Engineer: Our site on this Pseudomonadota DUF305 domain-containing protein is mostly helical, mixing charged and polar side chains with a few hydrophobic ones. How does a nanobody cover it without stranding groups that prefer water?

The target is MKKLMTFITLSAVAVSNYAQANEQPHQAHMNMPMSTDSAMQQELMQGMNQMNQDMMAAAQYKDPDVAFAAGMLPHHIGAVKMAEVELKYGKDPEMRKLAEDIINAQQAEIEQMQKWLKAHNKKASRSLHPR

The starting nanobody is QVQLVESGGGLVQAGGSLRLSCAASGFTFSLRYMWWYRQAPGKEREWVAAIRYDGGATWYADSVKGRFTISRDNAKNTVYLQMNSLKPEDTAVYYCNVGGRNSGGKTEKYWGQGTQVTVSA

Computed backbone of the complex, before any changes:
């Protein structure tokens, strides 16, 4: 528990730096902030932000099977994204091997959840659905 | 049953080029990452390149960056390895593979028979 909380807290610090950089726009597609983070750190944070956003949306489904699949799918996609960042920037053979294994193991589960969600879209009911 | 068949290997002088192909069947090719490995005589099999299921991202070992290009054609269920500026150190049997889970829930890799690449000085 404490180790997981420490890891999450470190990620929150990086998010704070990202917010601070938003006050220096330099480019035409610009609302991308300047950051003290490396390209690797920025890619990790972008993936984690997308994952968190999609997982929070899944919590609005009333059907527990839908909520599970809709939340677990972006969690797996986020894990694969982190492994891809390791393949791009990482140097350590053990961690690169682990990243490969994560990609291979989780891709089949992503496929399964995508197919299940497509087949069961009629069960989806959210607090944002107007009817 | 997964089948992977590599082709396109051969003998080439240093500085030359080869294009390897890997024809795949027995799984949903367009949903899987594909990988190239190589094994030189007396050495462990080593990773060379990877490509995402949609072809939109690629990864390379440091020893081949800038010289090798992995690509895929999902309509033909085929992955390719374009090898330029070949060196004697690239001499190896080249394998494609796909990873996944077997029916028992265990992680498993499936390999082709390989294709020999020999680069002479």
């Amino acid at each position: 528990m404490k180790k997981l909380m420490t890891f999450i807290t470190l990620s929150a610090v990086a998010v704070s730096n990202y917010a601070q950089a938003n006050e220096q726009p330099h480019q035409a597609h610009m609302n991308m902030p300047m950051s003290t983070d490396s390209a690797m750190q920025q890619e990790l944070m972008q993936g984690m932000n997308q994952m968190n956003q999609d997982m929070m949306a899944a919590a609005q489904y009333k059907d527990p099977d839908v909520a599970f699949a809709a939340g677990m799918l972006p969690h797996h996609i986020g894990a694969v994204k982190m492994a891809e960042v390791e393949l791009k920037y990482g140097k350590d053979p053990e961690m690169r091997k682990l990243a490969e294994d994560i990609i291979n193991a989780q891709q089949a589960e992503i496929e399964q959840m995508q197919k299940w969600l497509k087949a069961h879209n009629k069960k989806a009911s959210r607090s944002l659905h107007p009817r | 049953q997964v089948q992977l068949v590599e082709s396109g290997g051969g003998l080439v002088q240093a500085g030359g080029s080869l294009r390897l192909s890997c024809a795949a069947s027995g799984f949903t090719f367009s949903l899987r990452y594909m990988w190239w490995y190589r094994q030189a005589p007396g050495k462990e099999r080593e990773w060379v390149a990877a490509i995402r299921y949609d072809g939109g991202a690629t990864w390379y070992a440091d020893s081949v960056k800038g010289r090798f290009t992995i690509s895929r054609d999902n309509a033909k269920n085929t992955v390719y390895l374009q090898m330029n500026s070949l060196k004697p150190e690239d001499t190896a049997v080249y394998y494609c593979n796909v990873g996944g889970r077997n029916s028992g829930g265990k992680t498993e890799k499936y390999w082709g028979q390989g294709t020999q690449v020999t680069v002479s000085a």

Analyst: Every structure and binding outcome here is computed, and none is measured. Numbering runs sequentially along each chain, without an antibody scheme. Mutations are always in the binder, and the parent sequence is the best design so far.

Engineer: Take T to H at position 28, W to Y at 35 and R to L at 52. T28 grazes target E111, and R52 target E84. W35 packs against target L87, E100, I103 and N104, hydrogen-bonding to the last. Is association less stable?

Analyst: Yes, it is predicted to be far less stable, with no reliable pose. Losing the broad indole may matter, but the three mutations cannot be separated.

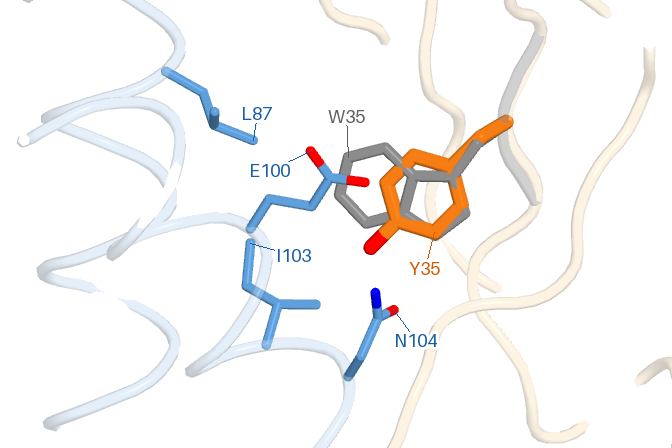
W to Y at 35 is overlaid on the parent pose near target L87, E100, I103 and N104, with the old side chain gray, the new orange and the target blue. Here and below, any dashes link polar atoms that lie close in one sampled model; only those that persist from model to model count as bonds in the text.

Engineer: Try Y to W at 33, W to N at 59 and R to Y at 101. Y33 hydrogen-bonds to target E84 and contacts I103 and Q107. W59 covers target E84, L87 and K88, and R101 pairs with target E109. True or false: this binds less tightly.

Analyst: True, far less tightly in the prediction. No convincing placement emerges, and any of the three could be responsible.

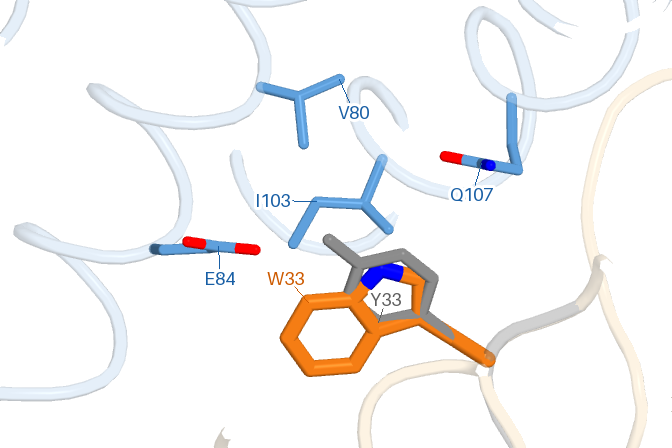
Y to W at 33 is overlaid near target E84, I103 and Q107.

Engineer: Is R to P at 52, that light contact with target E84, an improvement?

Analyst: No, it is a large predicted step backward, without a dependable pose. Proline removes a positive charge near the glutamate and may also distort CDR2.

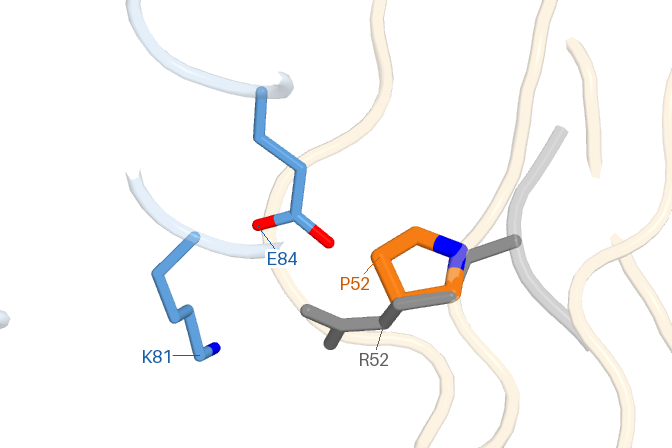
R to P at 52 is shown with target K81 and E84.

Engineer: Does Y to W at 33 alone, replacing the hydrogen-bond partner of target E84, gain or lose affinity?

Analyst: It loses much predicted affinity, and the pose is uncertain. Tryptophan is bulkier and lacks the hydroxyl, so aromatic character alone seems insufficient.

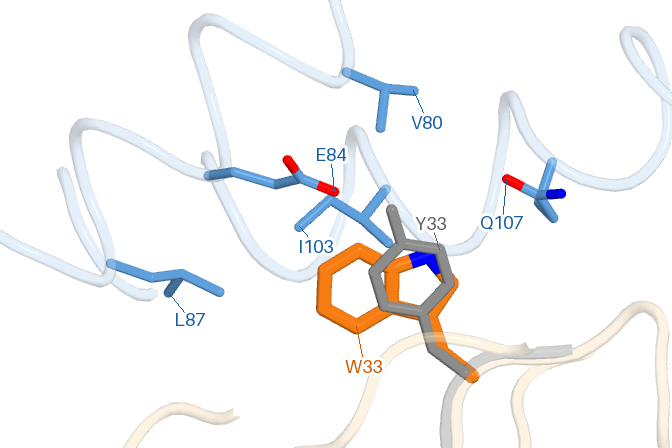
Y to W at 33 is overlaid among target V80, E84, L87, I103 and Q107.

Engineer: Combine Y to W at 33 with L to Y at 31 and R to H at 32. L31 rests on target E111, which R32 salt-bridges. Would this candidate be preferred?

Analyst: No, the parent sequence is predicted to bind far better. The candidate finds no clear pose, which W33 alone could explain.

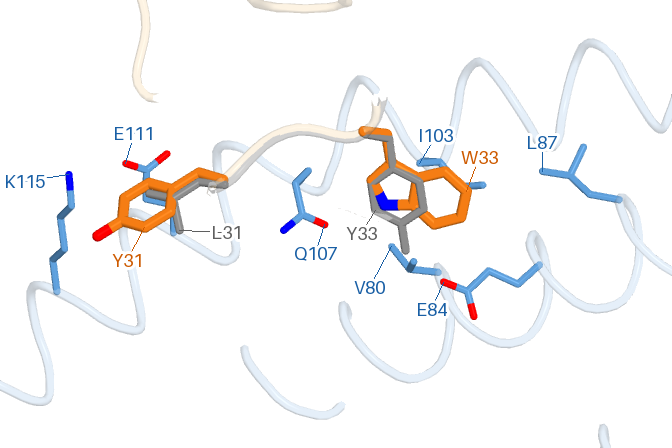
Y to W at 33 and L to Y at 31 are overlaid near target E84, Q107 and E111.

Engineer: In CDR3, take G to H at 99, G to V at 100 and R to L at 101. Both glycines brush target N104, and R101 pairs with target E109. How does this rank?

Analyst: Far below the parent sequence in predicted binding, with placement unresolved. Added bulk or lost charge could be the cause.

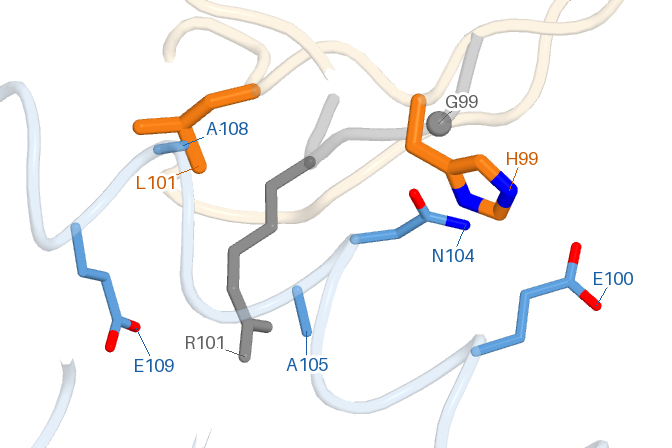
R to L at 101 and G to H at 99 are overlaid near target N104 and E109.

Engineer: Does Y to D at 33, beside target E84, I103 and Q107, destabilize association?

Analyst: Yes, modelled association is much less stable, with no trustworthy pose. Aspartate gives up the ring and probably repels the glutamate.

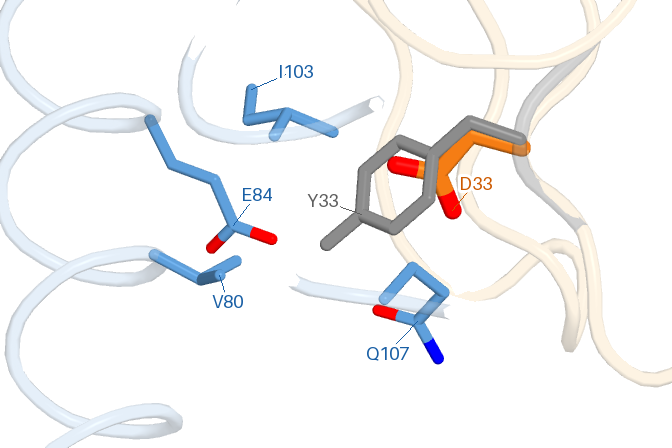
Y to D at 33 is overlaid near target E84, I103 and Q107.

Engineer: Take L to R at 31, N to T at 97 and T to S at 107. L31 contacts target E111, N97 has no consistent partner, and T107 skims target A105. True or false: binding is weaker.

Analyst: False; predicted binding is tighter, making this the parent sequence. R31 packs on target E111, T97 grazes target E100, and S107 still skims A105. Binder K109 also loses its unfavorable proximity to target K97. Better charge matching may help, though no mutation is isolated.

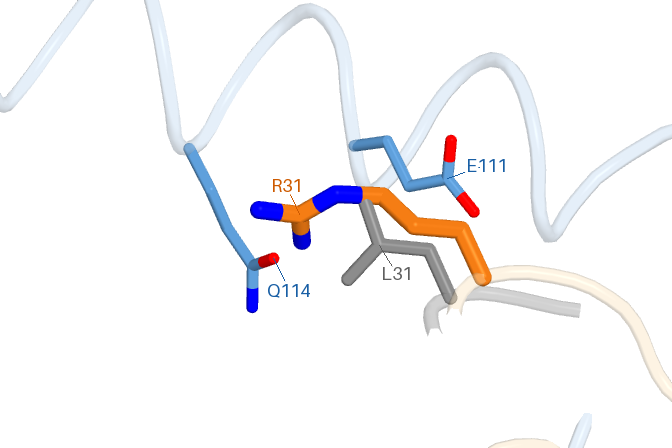
L to R at 31 is shown with target E111 and Q114.

Engineer: Is R to E at 52, with G to S at 99 and R to S at 101, an improvement? The old residues lie by target E84, N104 and E109, respectively.

Analyst: No, predicted binding falls sharply and the pose is unreliable. Removing two arginines and adding an acid plausibly suits these glutamates poorly.

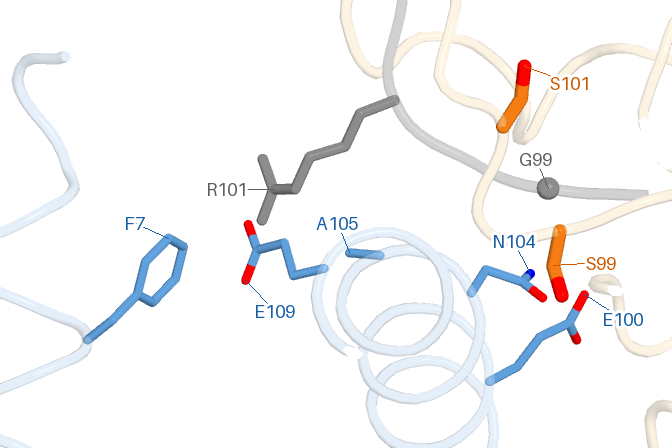
R to S at 101 and G to S at 99 are overlaid near target N104 and E109.

Engineer: Does W to L at 35, facing target L87, E100, I103 and N104, gain or lose affinity?

Analyst: It loses heavily in the prediction, with no settled placement. Leucine is hydrophobic, but probably cannot span that patch, and its side chain offers no hydrogen bond.

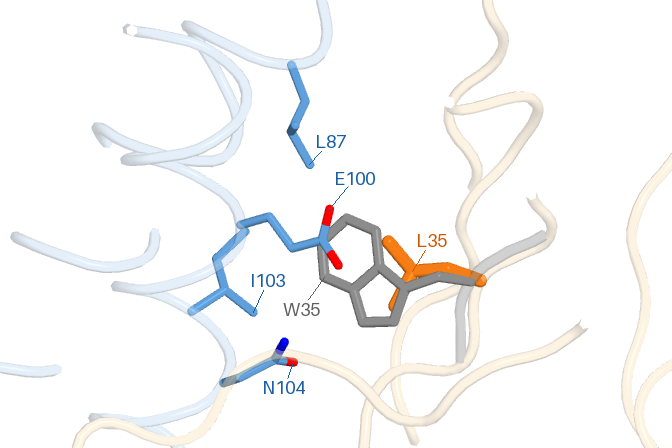
W to L at 35 is overlaid near target L87, E100, I103 and N104.

Engineer: Try R to K at 31, W to Y at 35 and R to H at 52, which contact target E111, that same patch and E84, respectively. Would this be preferred?

Analyst: No, the parent sequence is expected to bind much better. The pose is doubtful, and with positions 35 and 52 both sensitive, we cannot judge K31.

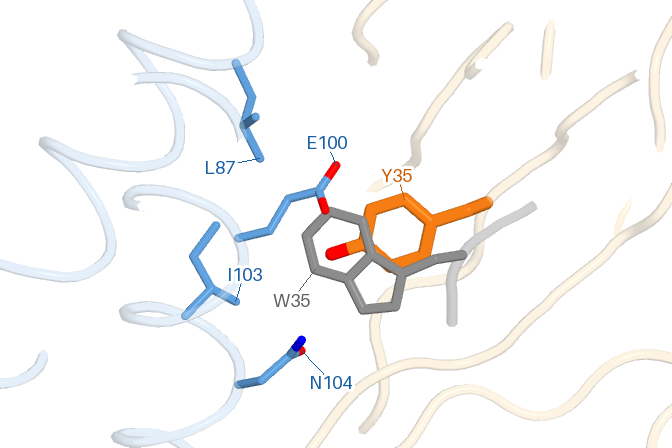
W to Y at 35 is shown with target L87, E100, I103 and N104.

Engineer: Y53 lies against target Q107. How does Y to W at 53 rank?

Analyst: Level in predicted binding, so the parent sequence stays. W53 only grazes target Q107, while binder R101 gains packing on target E109. The larger ring apparently adds little.

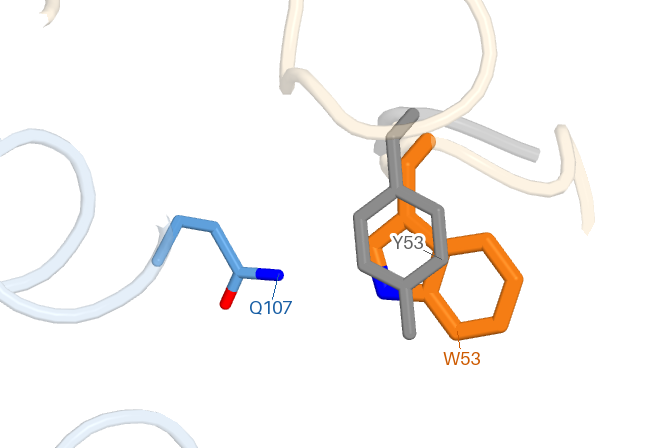
Y to W at 53 is shown with target Q107.

Engineer: Take R to V at 31, R to N at 32 and K to G at 109. R31 packs on target E111, R32 now only brushes it, and K109 salt-bridges target E100. Is association less stable?

Analyst: Yes, far less stable as modelled. The pose shifts, and V31 still meets target E111, but N32 and G109 have no lasting contacts. Shedding three positive charges beside acids is a likely cause.

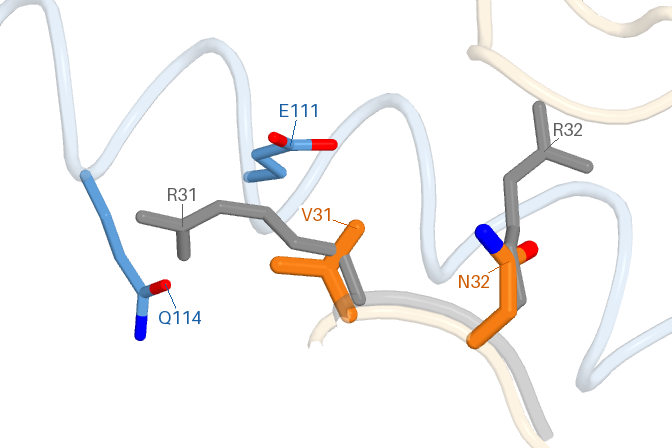
R to V at 31 and R to N at 32 are shown with target E111 and Q114.

Engineer: G56 has no regular target contact. True or false: G to S at 56 weakens binding.

Analyst: False; predicted binding tightens, and this becomes the parent sequence. S56 has no steady partner either, but binder R52 now salt-bridges target E84. Serine may help organize CDR2.

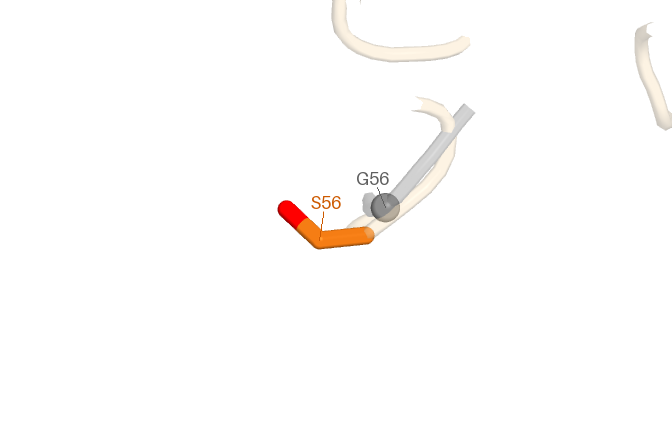
G to S at 56 is shown, with no target residue near enough to draw.

Engineer: Is G to V at 100 alone, where glycine brushes target N104, an improvement?

Analyst: Yes, a predicted improvement, and we carry it forward. V100 makes no stable contact. Binder R101 trades its salt bridge with target E109 for a hydrogen bond to target Q112, and binder S107 packs on target A105. Valine may reshape CDR3, which suggests the earlier triple suffered from its other mutations.

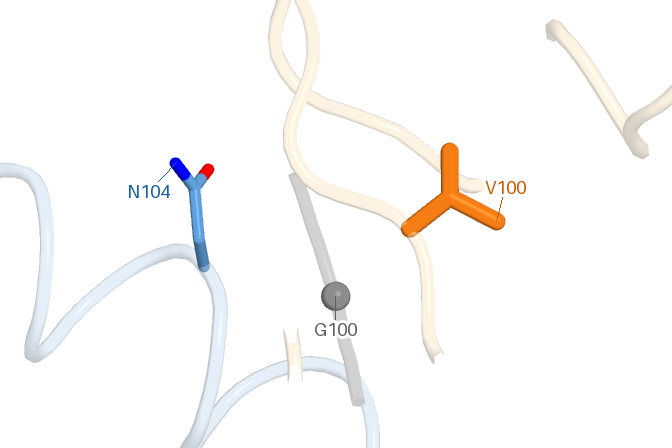
G to V at 100 is shown with target N104.

Engineer: Does K to S at 109, replacing the salt-bridge partner of target E100, gain or lose affinity?

Analyst: Neither, in the prediction, so we keep the parent sequence. S109 just reaches target K97. That salt bridge seems dispensable, perhaps because water competes for both charges.

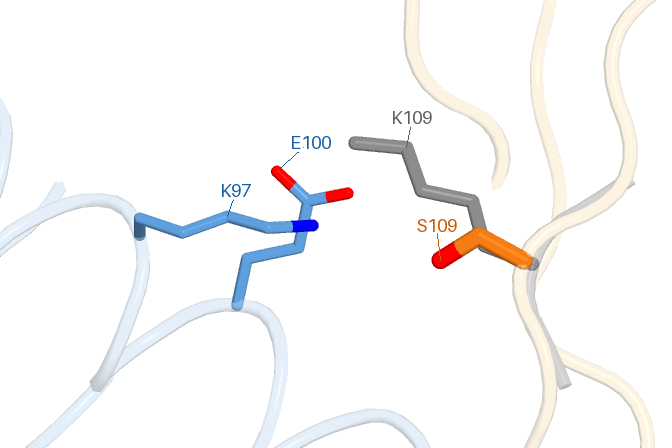
K to S at 109 is shown with target K97 and E100.

Engineer: A50 lightly touches target L87. Would A to E at 50 be preferred?

Analyst: No, the parent sequence is strongly favored in predicted binding. The candidate lacks a credible pose, possibly because a larger, charged group crowds a hydrophobic spot.

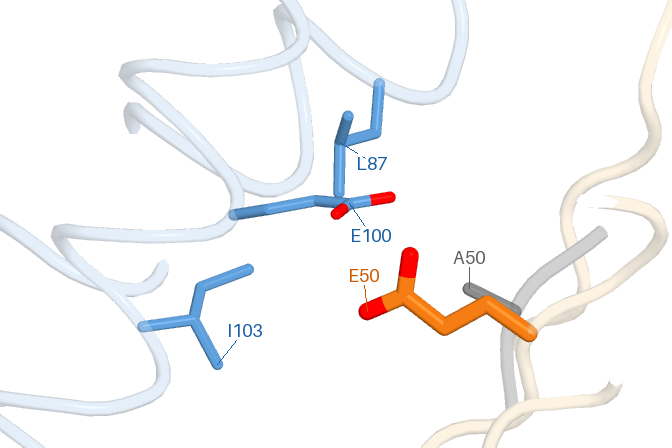
A to E at 50 is shown with target L87, E100 and I103.

Engineer: Take R to S at 52, R to E at 101 and S to A at 107. R52 pairs with target E84, R101 contacts target A108 and Q112, and S107 rests on target A105. How does this rank?

Analyst: Far below the parent sequence in predicted binding. E101 and A107 keep their packing, but the bonds to target E84 and Q112 disappear. Binder R32 and Y53 also lose packing on target A108 and Q107. The missing arginines are plausible causes, though neither is isolated.

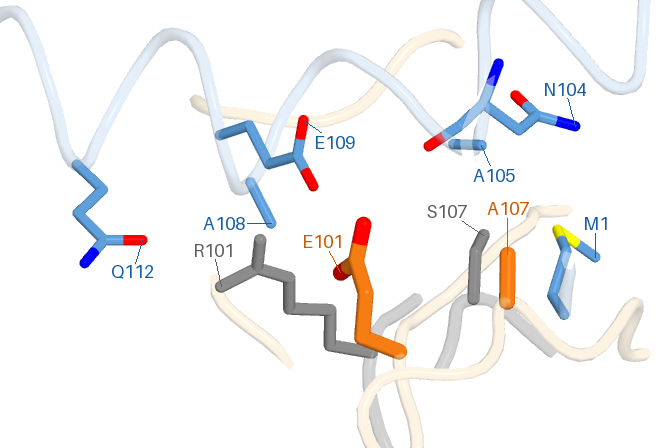
R to E at 101 and S to A at 107 are shown with target A105, A108, E109 and Q112.

Engineer: Which design is best overall?

Analyst: The one carrying R31, S56, T97, V100 and S107. It has a confident modelled interface and is predicted to bind far better than the start.

Its sequence is QVQLVESGGGLVQAGGSLRLSCAASGFTFSRRYMWWYRQAPGKEREWVAAIRYDGSATWYADSVKGRFTISRDNAKNTVYLQMNSLKPEDTAVYYCTVGVRNSGGKSEKYWGQGTQVTVSA

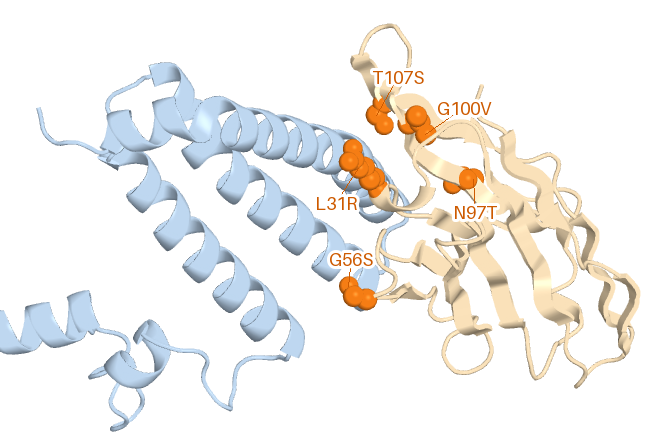
The final complex shows the target in pale blue, the binder in pale orange and the changed side chains as orange spheres.

Engineer: So what does this target want?

Analyst: The predictions favor aromatics that both pack and hydrogen-bond: binder Y33 at target E84 and I103, and W35 across target L87, I103 and N104. Binder Y37 and W59 make similar contacts, though neither is tested alone.

Around them, the predictions favor arginine at binder 52 for target E84 and, less certainly, at 31 and 32 for target E111 and at 101 for target Q112. Serine at 56 and valine at 100 appear to help indirectly, while 53 tolerates tryptophan and 109 serine. Avoid replacing Y33, W35 or R52, putting acids at 33 or 50, or stripping several positive charges from beside the target's glutamates.